# Residue replacements in an antibody Fv directed at the flagellar secretion chaperone FliS

Target, FliS from Aquificota: MTNPYSAYENNYTQIESKEDLLIKTYEEILSLLNIAKFALQENDIKTKAESITKITDAILVLKASLDKESGREIAENLDKLYDFCIEELLKANTLNKEEHIQNVIEVLTPIYEGFKEARKNLNENR

Starting Fv: VH: QVQLVQSGAEVKKPGASVKVSCKGSGYTFTDVNIHWVRQAPGQRLEWIGEIETDDGYTRYNQKFKGRVTLTVDISASTAYMELSSLRSEDTAVYYCARILRGLRGLDIWGQGTLVTVSS VL: DVVMTQSPLSLPVTPGEPASISCRSSQSLKLFFFDDFLNWYLQKPGQSPQLLIYGVSNRASGVPDRFSGSGSGTDFTLKISRVEAEDVGVYYCMQDLLIPYTFGQGTKVEIK

Structure prediction before any mutation:
Amino acid sequence: MTNPYSAYENNYTQIESKEDLLIKTYEEILSLLNIAKFALQENDIKTKAESITKITDAILVLKASLDKESGREIAENLDKLYDFCIEELLKANTLNKEEHIQNVIEVLTPIYEGFKEARKNLNENR
Amino acid sequence: QVQLVQSGAEVKKPGASVKVSCKGSGYTFTDVNIHWVRQAPGQRLEWIGEIETDDGYTRYNQKFKGRVTLTVDISASTAYMELSSLRSEDTAVYYCARILRGLRGLDIWGQGTLVTVSS
Amino acid sequence: DVVMTQSPLSLPVTPGEPASISCRSSQSLKLFFFDDFLNWYLQKPGQSPQLLIYGVSNRASGVPDRFSGSGSGTDFTLKISRVEAEDVGVYYCMQDLLIPYTFGQGTKVEIK
Repeated sequence: MTNPYSAYENNYTQIESKEDLLIKTYEEILSLLNIAKFALQENDIKTKAESITKITDAILVLKASLDKESGREIAENLDKLYDFCIEELLKANTLNKEEHIQNVIEVLTPIYEGFKEARKNLNENR
Repeated sequence: QVQLVQSGAEVKKPGASVKVSCKGSGYTFTDVNIHWVRQAPGQRLEWIGEIETDDGYTRYNQKFKGRVTLTVDISASTAYMELSSLRSEDTAVYYCARILRGLRGLDIWGQGTLVTVSS
Repeated sequence: DVVMTQSPLSLPVTPGEPASISCRSSQSLKLFFFDDFLNWYLQKPGQSPQLLIYGVSNRASGVPDRFSGSGSGTDFTLKISRVEAEDVGVYYCMQDLLIPYTFGQGTKVEIK
């Protein structure tokens, strides 16, 4: 049964736009993480530093965008995982060790895959 | 070599449907998003939609509101665009183009498929 | 929809001379601290579009270094330092941040 306000929500619902933007953000972050990892392997410190800076700034925005009242446990867990990622990125940048970049990739990849699956399930219910 | 090869030109009457194929080769088919873009004679390029080849997730230009369907056949390395309820203003060259997931820019384009809608 | 506006729409050039094309978006194309979501394509006569520049200023593979892109937010520029005969065609800017993704009107570059 269609809610009479569904047309307004569907035409400009933030959930669909937010989901696509979130997925786009994660894909950009993961791409930059791989660029930084390759840059370290090639001793390209400038590219590594530029990439890590962009990733860190994006994660800080993601962290600041969490809704802990609506998201509760999920938002609290993401907040802690983002803090871990920021710490690892600082270590990667100062110590020039790719293991810290890899740690961030390993944290973010399952989260990204979970968001993609959730987006697909939401579209199937609409 | 990396390429996208599209099906041949189509002539349709108003109200009919058309299904254009786009076969990829020279790369791992599930690593990309396939976009569809059309160009009416003398007009700018117009984005129709995209499909993620790994899970079939689609995003559409709302202008085509319920008339367009994007699909993939992974085993055939082929993407499809079906446009229904054709009108004369749908006469255009239809392109498929790819982007590697996580990267930018439509780096490989198909040769285009002319769809002519005339009464 | 994000409106992309190019200027000029027609650009006759003398070979060897520089060329500059402006692209303006009706909304910011920034997402966090990533390169802005602005790309440039060239469509040569009778051909499919080809990618020239992605993310404002990054040249696609095989694109000569006489092509450069710049800009931020809503204002972007494509420059060709010395136009060659093979550079004729229609140049399009495109935003790929918000659906529907949109193209500019095109700038037709031709030899005068």

Antibody residues are marked HC (heavy chain) or LC (light chain), and unmarked residues belong to FliS. Numbering is sequential along each chain.

The site was largely helical. In the starting model, CDR-H2 faced a charged patch including D20, K116 and R119, while CDR-H3 met E28 and S31. CDR-L1 covered a more hydrophobic surface around T25, A58 and V61, and CDR-L3 hydrogen-bonded to K24. None of these antibodies was made or assayed; all structures and binding outcomes are predictions.

## Design 1: LC D96I

LC D96I left predicted binding about level with that of the parent sequence, meaning the best design so far, and was not kept. Isoleucine made the same backbone hydrogen bond to K24 as aspartate, suggesting that the acidic side chain contributed little.

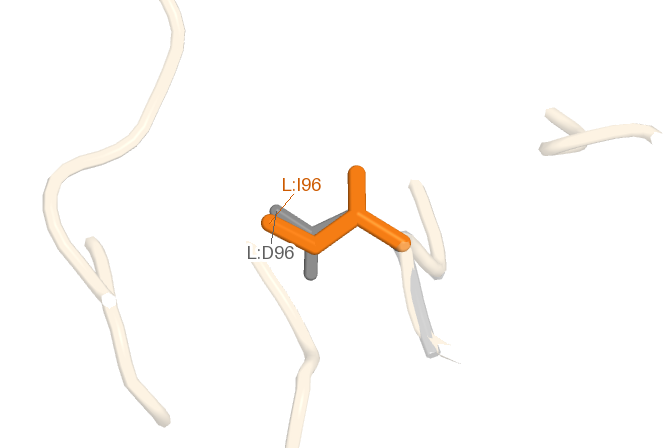
LC D96I, with no FliS residue near enough to draw; close-ups show old side chains in gray, new ones in orange and FliS residues in blue. Each close-up shows one of several predicted models, with close polar atoms joined by dashes; the discussion ignores those that don't recur across predictions.

## Design 2: HC R59Y + LC F37M

HC R59Y + LC F37M gave a comparable predicted binder, so the parent sequence stood. The tyrosine still lay against D20 but exchanged arginine's salt bridge there for a hydrogen bond to R119. The methionine only grazed K24, where phenylalanine had packed, and LC F32 left T25. Gains and losses may have cancelled.

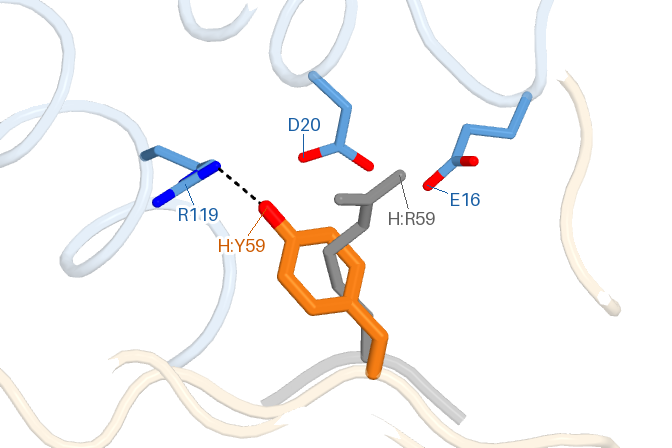
HC R59Y with FliS E16, D20 and R119.

## Design 3: HC D55S

With HC D55S, the Fv was neither a better nor a poorer predicted binder, and aspartate was retained. The backbone hydrogen bond from this CDR-H2 position to K120 survived the loss of the charge.

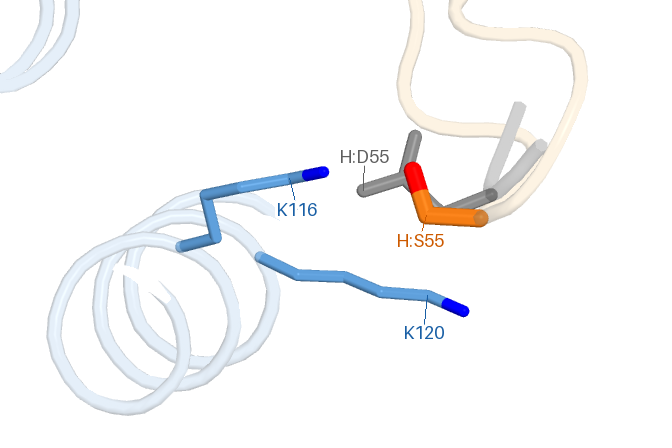
HC D55S beside FliS K116 and K120.

## Design 4: HC R59Y + LC F32G + LC D35P

HC R59Y + LC F32G + LC D35P produced a much poorer predicted binder and was discarded. The original residues had supplied, respectively, a salt bridge to D20, packing against T25 and V61, and a salt bridge to K54. The new Fv could not be placed reliably on FliS, so no contacts were available to explain the drop.

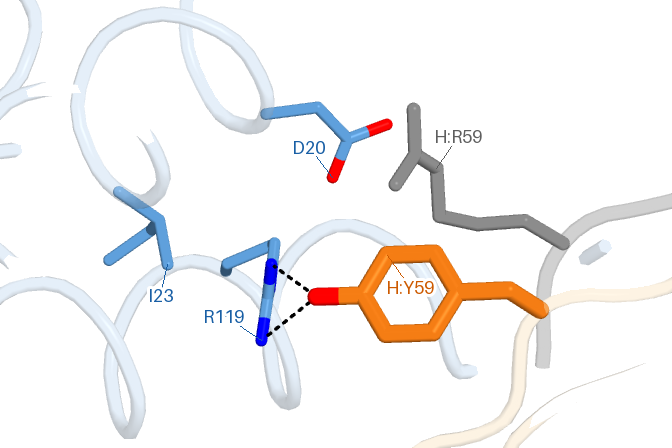
HC R59Y with FliS D20, I23 and R119.

## Design 5: HC G102K + HC L103N + LC L97W

Predicted binding was essentially unchanged by HC G102K + HC L103N + LC L97W, and none was adopted. In CDR-H3, lysine kept glycine's backbone hydrogen bond to S31 and added packing against L30, while asparagine, like leucine, only brushed S31. In CDR-L3, tryptophan turned a marginal contact with K24 into a backbone hydrogen bond, but LC Y101 lost its own bond to that lysine.

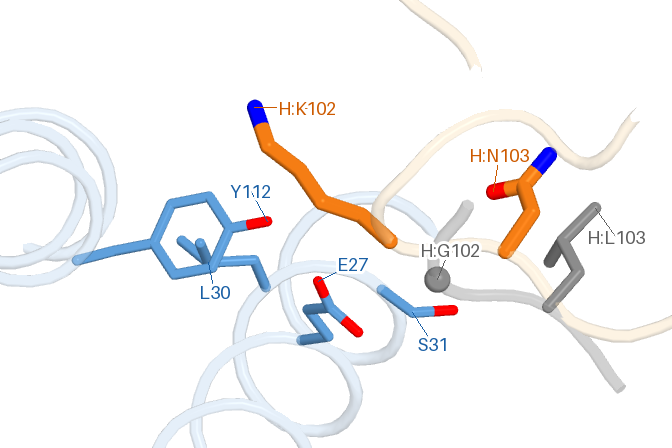
HC G102K + HC L103N with FliS E27, L30, S31 and Y112.

## Design 6: LC D35P + LC V56G

The design carrying LC D35P + LC V56G was a far poorer predicted binder and was set aside. Proline removed the charge that had paired with K54, whereas LC V56, in CDR-L2, had made no consistent target contact. No dependable model of the complex emerged. Both replacements alter backbone flexibility and might together have disturbed the loops.

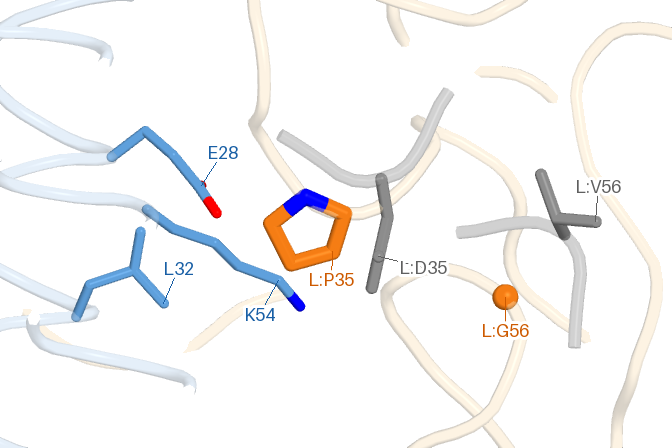
LC D35P + LC V56G with FliS E28, L32 and K54.

## Design 7: LC L31F

LC L31F made the Fv a poorer predicted binder and was not kept. Leucine at this CDR-L1 position had rested against K24, and the larger ring lay against L21 and T25 instead. That exchange of packing partners did not by itself explain the decline.

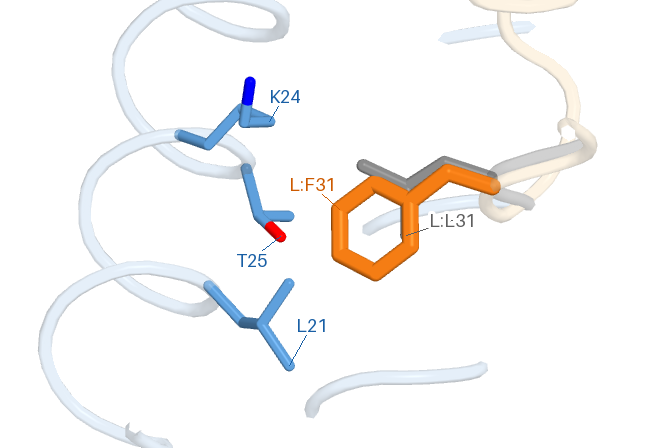
LC L31F near FliS L21, K24 and T25.

## Design 8: LC L31Y + LC F34M + LC D35P

LC L31Y + LC F34M + LC D35P yielded a better predicted binder, which became the parent sequence. Tyrosine packed against Y12 and L21 rather than K24. LC F34 had contacted T25, E28, I29, L32 and A58, whereas the more flexible methionine lay against K24 and E28. Proline gave up the K54 salt bridge and made no lasting contact.

Elsewhere, LC F33 moved from D57 to A58, HC R101 gained packing against E27, and HC G102 lost its hydrogen bond to S31. The gain may have reflected a reseating of CDR-L1, with no single replacement separable as the cause. LC D35P, present in two much poorer designs, was evidently tolerated with these neighbours.

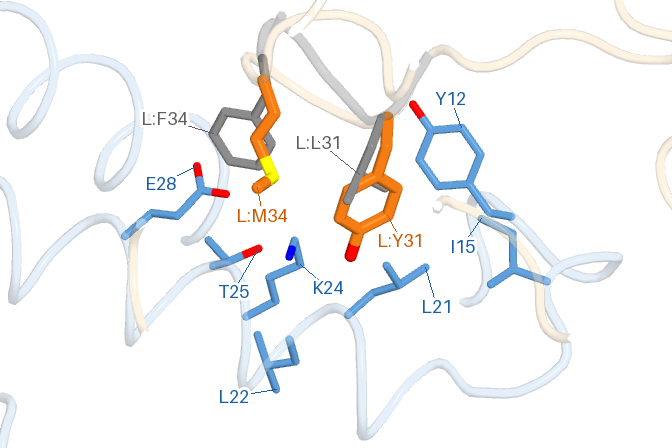
LC F34M + LC L31Y, with the old binder superposed on the new pose, among FliS Y12, L21, K24 and E28.

## Design 9: HC G102D + LC Y31I

A much poorer predicted binder resulted from HC G102D + LC Y31I, and the parent sequence was retained. The complex could not be modelled with confidence. Glycine had sat at the edge of E27, E28 and S31, where an added carboxylate could be repelled, and isoleucine removed the ring that had met Y12 and L21. Either change could have been responsible.

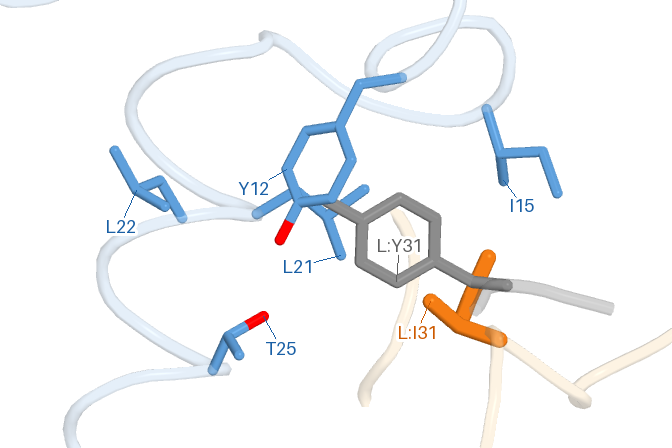
LC Y31I with FliS Y12, I15, L21, L22 and T25.

## Design 10: LC L97M

With LC L97M, the Fv was a better predicted binder, and the replacement was carried forward. Leucine had packed against L21; methionine kept that contact and also reached Y12. Its longer, unbranched side chain probably suited this hydrophobic patch. HC R104 gained packing against E28 and LC F32 against S65, although HC D55 lost its backbone hydrogen bond to K120.

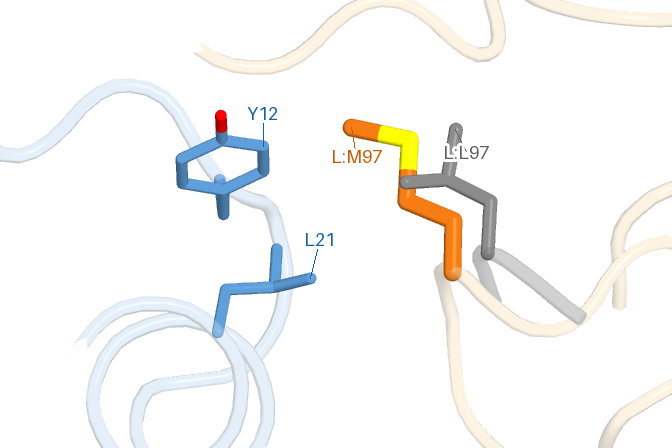
LC L97M beside FliS Y12 and L21.

## Design 11: HC R59Y + LC F37Y

HC R59Y + LC F37Y gave a far poorer predicted binder and was dropped. HC Y59 traded the D20 salt bridge for a hydrogen bond to R119 and packed against D20 and K24. LC F37 had rested on L21, but LC Y37 hydrogen-bonded to E28. The Fv shifted, gaining a salt bridge from HC E50 to K24 while losing packing against Y12, E28 and S65. The added LC hydroxyl may have favored this arrangement, though it was not tried alone.

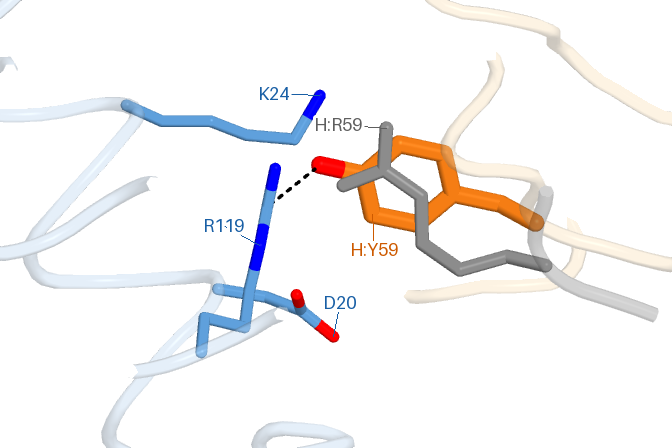
HC R59Y with FliS D20, K24 and R119.

## Design 12: HC R59Y + LC F32G

The design with HC R59Y + LC F32G was a better predicted binder and became the parent sequence. Arginine had paired with D20 but lay close to the positive R119. Tyrosine replaced that likely repulsion with a hydrogen bond and packed against E16 and D20. Glycine gave up the packing of LC F32 against V61, L62 and S65, only skimming V61, and perhaps made room for LC Y31, which left Y12 and gained T25. HC D55 formed a salt bridge with R119, while HC E50 came near the like-charged D20.

All the replacements of design 4 were now present, so their effect appeared to depend on the surrounding LC residues.

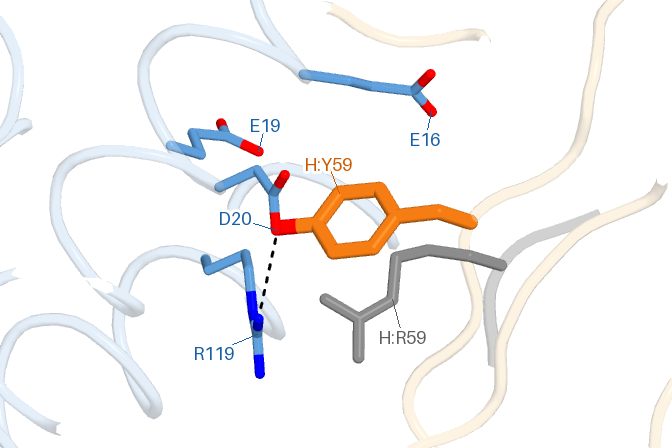
HC R59Y with FliS E16, E19, D20 and R119.

## Design 13: LC P100H

LC P100H gave an about equally good predicted binder and was not adopted. Proline had only grazed Q14 and histidine found no steady partner, consistent with a peripheral position in CDR-L3.

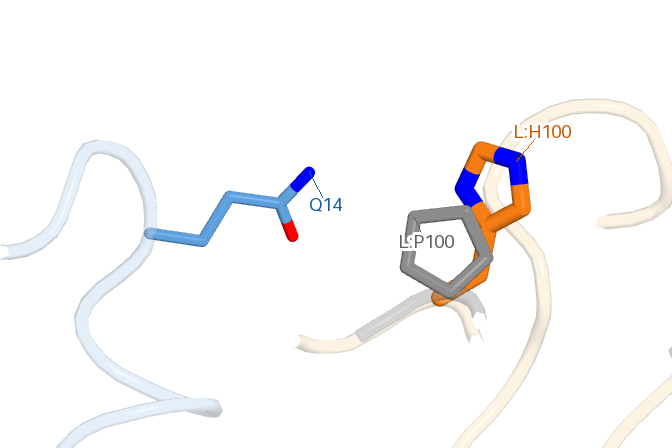
LC P100H near FliS Q14.

## Design 14: HC Y59R + LC Y31V

After HC Y59R + LC Y31V, the Fv was a much poorer predicted binder, so both tyrosines stayed. Arginine restored the D20 salt bridge along with the unfavorable approach to R119. Valine reached only L21, whereas tyrosine had spanned L21, T25 and V61. The Fv moved, making some new contacts but separating LC M34 from A58 and breaking the salt bridge between HC D55 and R119.

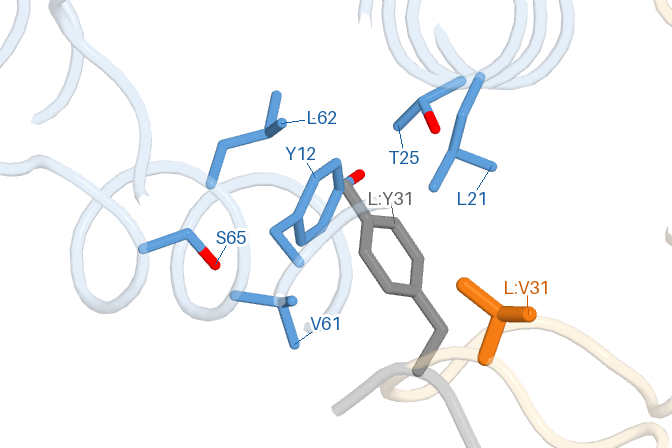
LC Y31V with FliS Y12, L21, T25, V61, L62 and S65.

## Design 15: HC Y59L + HC G102R + LC F37S

HC Y59L + HC G102R + LC F37S made a far poorer predicted binder and was not pursued. Leucine scarcely reached D20 and lost tyrosine's contacts with E16 and R119, while serine lost phenylalanine's packing against L21. Arginine contacted E27, L30 and S31 more extensively than glycine had, with a backbone hydrogen bond to S31. However, the Fv shifted, and the salt bridges from HC R101 to E27 and HC R104 to E28 broke. The losses apparently outweighed the new contacts.

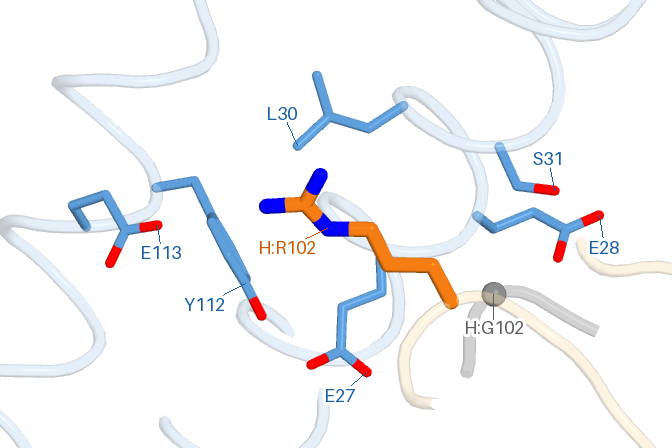
HC G102R with FliS E27, E28, L30, S31, Y112 and E113.

## Design 16: LC Y31D + LC M34Y

The Fv bearing LC Y31D + LC M34Y was a much poorer predicted binder, and the parent sequence stood. Aspartate abandoned L21, T25 and V61 and only brushed Y12; a short, charged side chain probably suited this largely nonpolar surface badly. LC Y34 kept methionine's contacts with T25 and E28 but not A58. LC F33 also left D57, and LC M97 left L21.

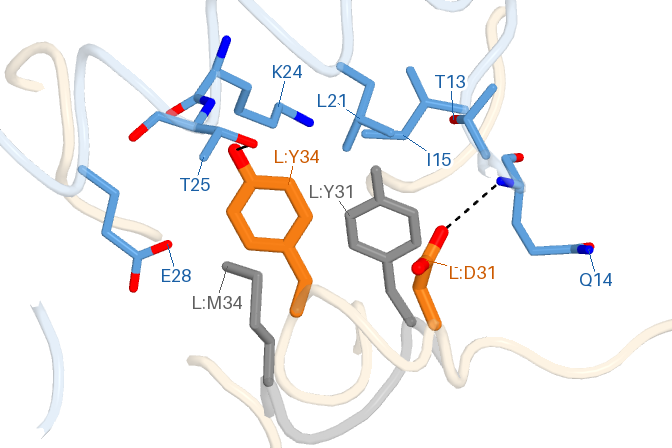
LC Y31D + LC M34Y, with the old binder superposed on the new pose, among FliS L21, K24, T25 and E28.

## The final sequence and what FliS favored

Design 12 was the best overall, a far better predicted binder than the starting Fv, with a confidently modelled interface. It carried HC R59Y + LC L31Y + LC F32G + LC F34M + LC D35P + LC L97M.

Final Fv: VH: QVQLVQSGAEVKKPGASVKVSCKGSGYTFTDVNIHWVRQAPGQRLEWIGEIETDDGYTYYNQKFKGRVTLTVDISASTAYMELSSLRSEDTAVYYCARILRGLRGLDIWGQGTLVTVSS VL: DVVMTQSPLSLPVTPGEPASISCRSSQSLKYGFMPDFLNWYLQKPGQSPQLLIYGVSNRASGVPDRFSGSGSGTDFTLKISRVEAEDVGVYYCMQDMLIPYTFGQGTKVEIK

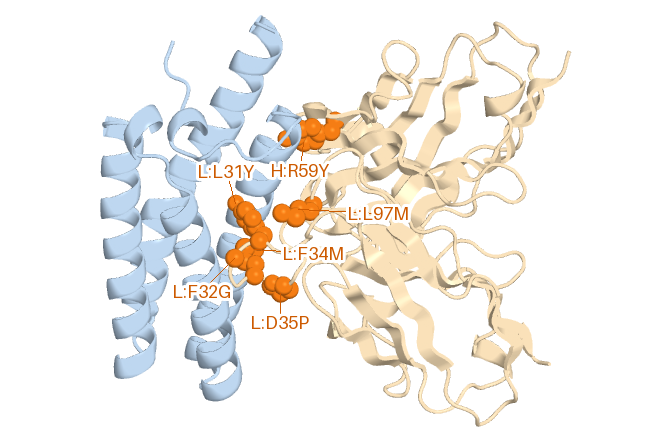
The final complex, with FliS in pale blue, the Fv in pale orange and side chains that differ from the start as orange spheres.

On the HC side, the predictions favored complementary charges: acidic HC E52, HC D54 and HC D55 facing the K116 and R119 patch, and basic HC R101 and HC R104 facing E27 and E28. Between the oppositely charged D20 and R119, the best design used the neutral HC Y59, which could both pack and hydrogen-bond, although outcomes with it varied with the accompanying replacements.

On the LC side, they favored hydrophobic coverage of L21 by LC Y31, LC F37 and LC M97, with a flexible LC M34 against T25, E28 and A58. CDR-L3 added hydrogen bonds to S17, D20 and K24. Only LC L97M improved predicted binding as a lone replacement.

The predictions disfavored LC F31 in the starting loop, and combinations that put smaller or acidic residues in place of LC Y31, hydroxyl-bearing residues in place of LC F37, or aspartate in place of HC G102. They also favored treating CDR-L1 as a unit, since its glycine and proline replacements were accommodated only alongside LC Y31 and LC M34.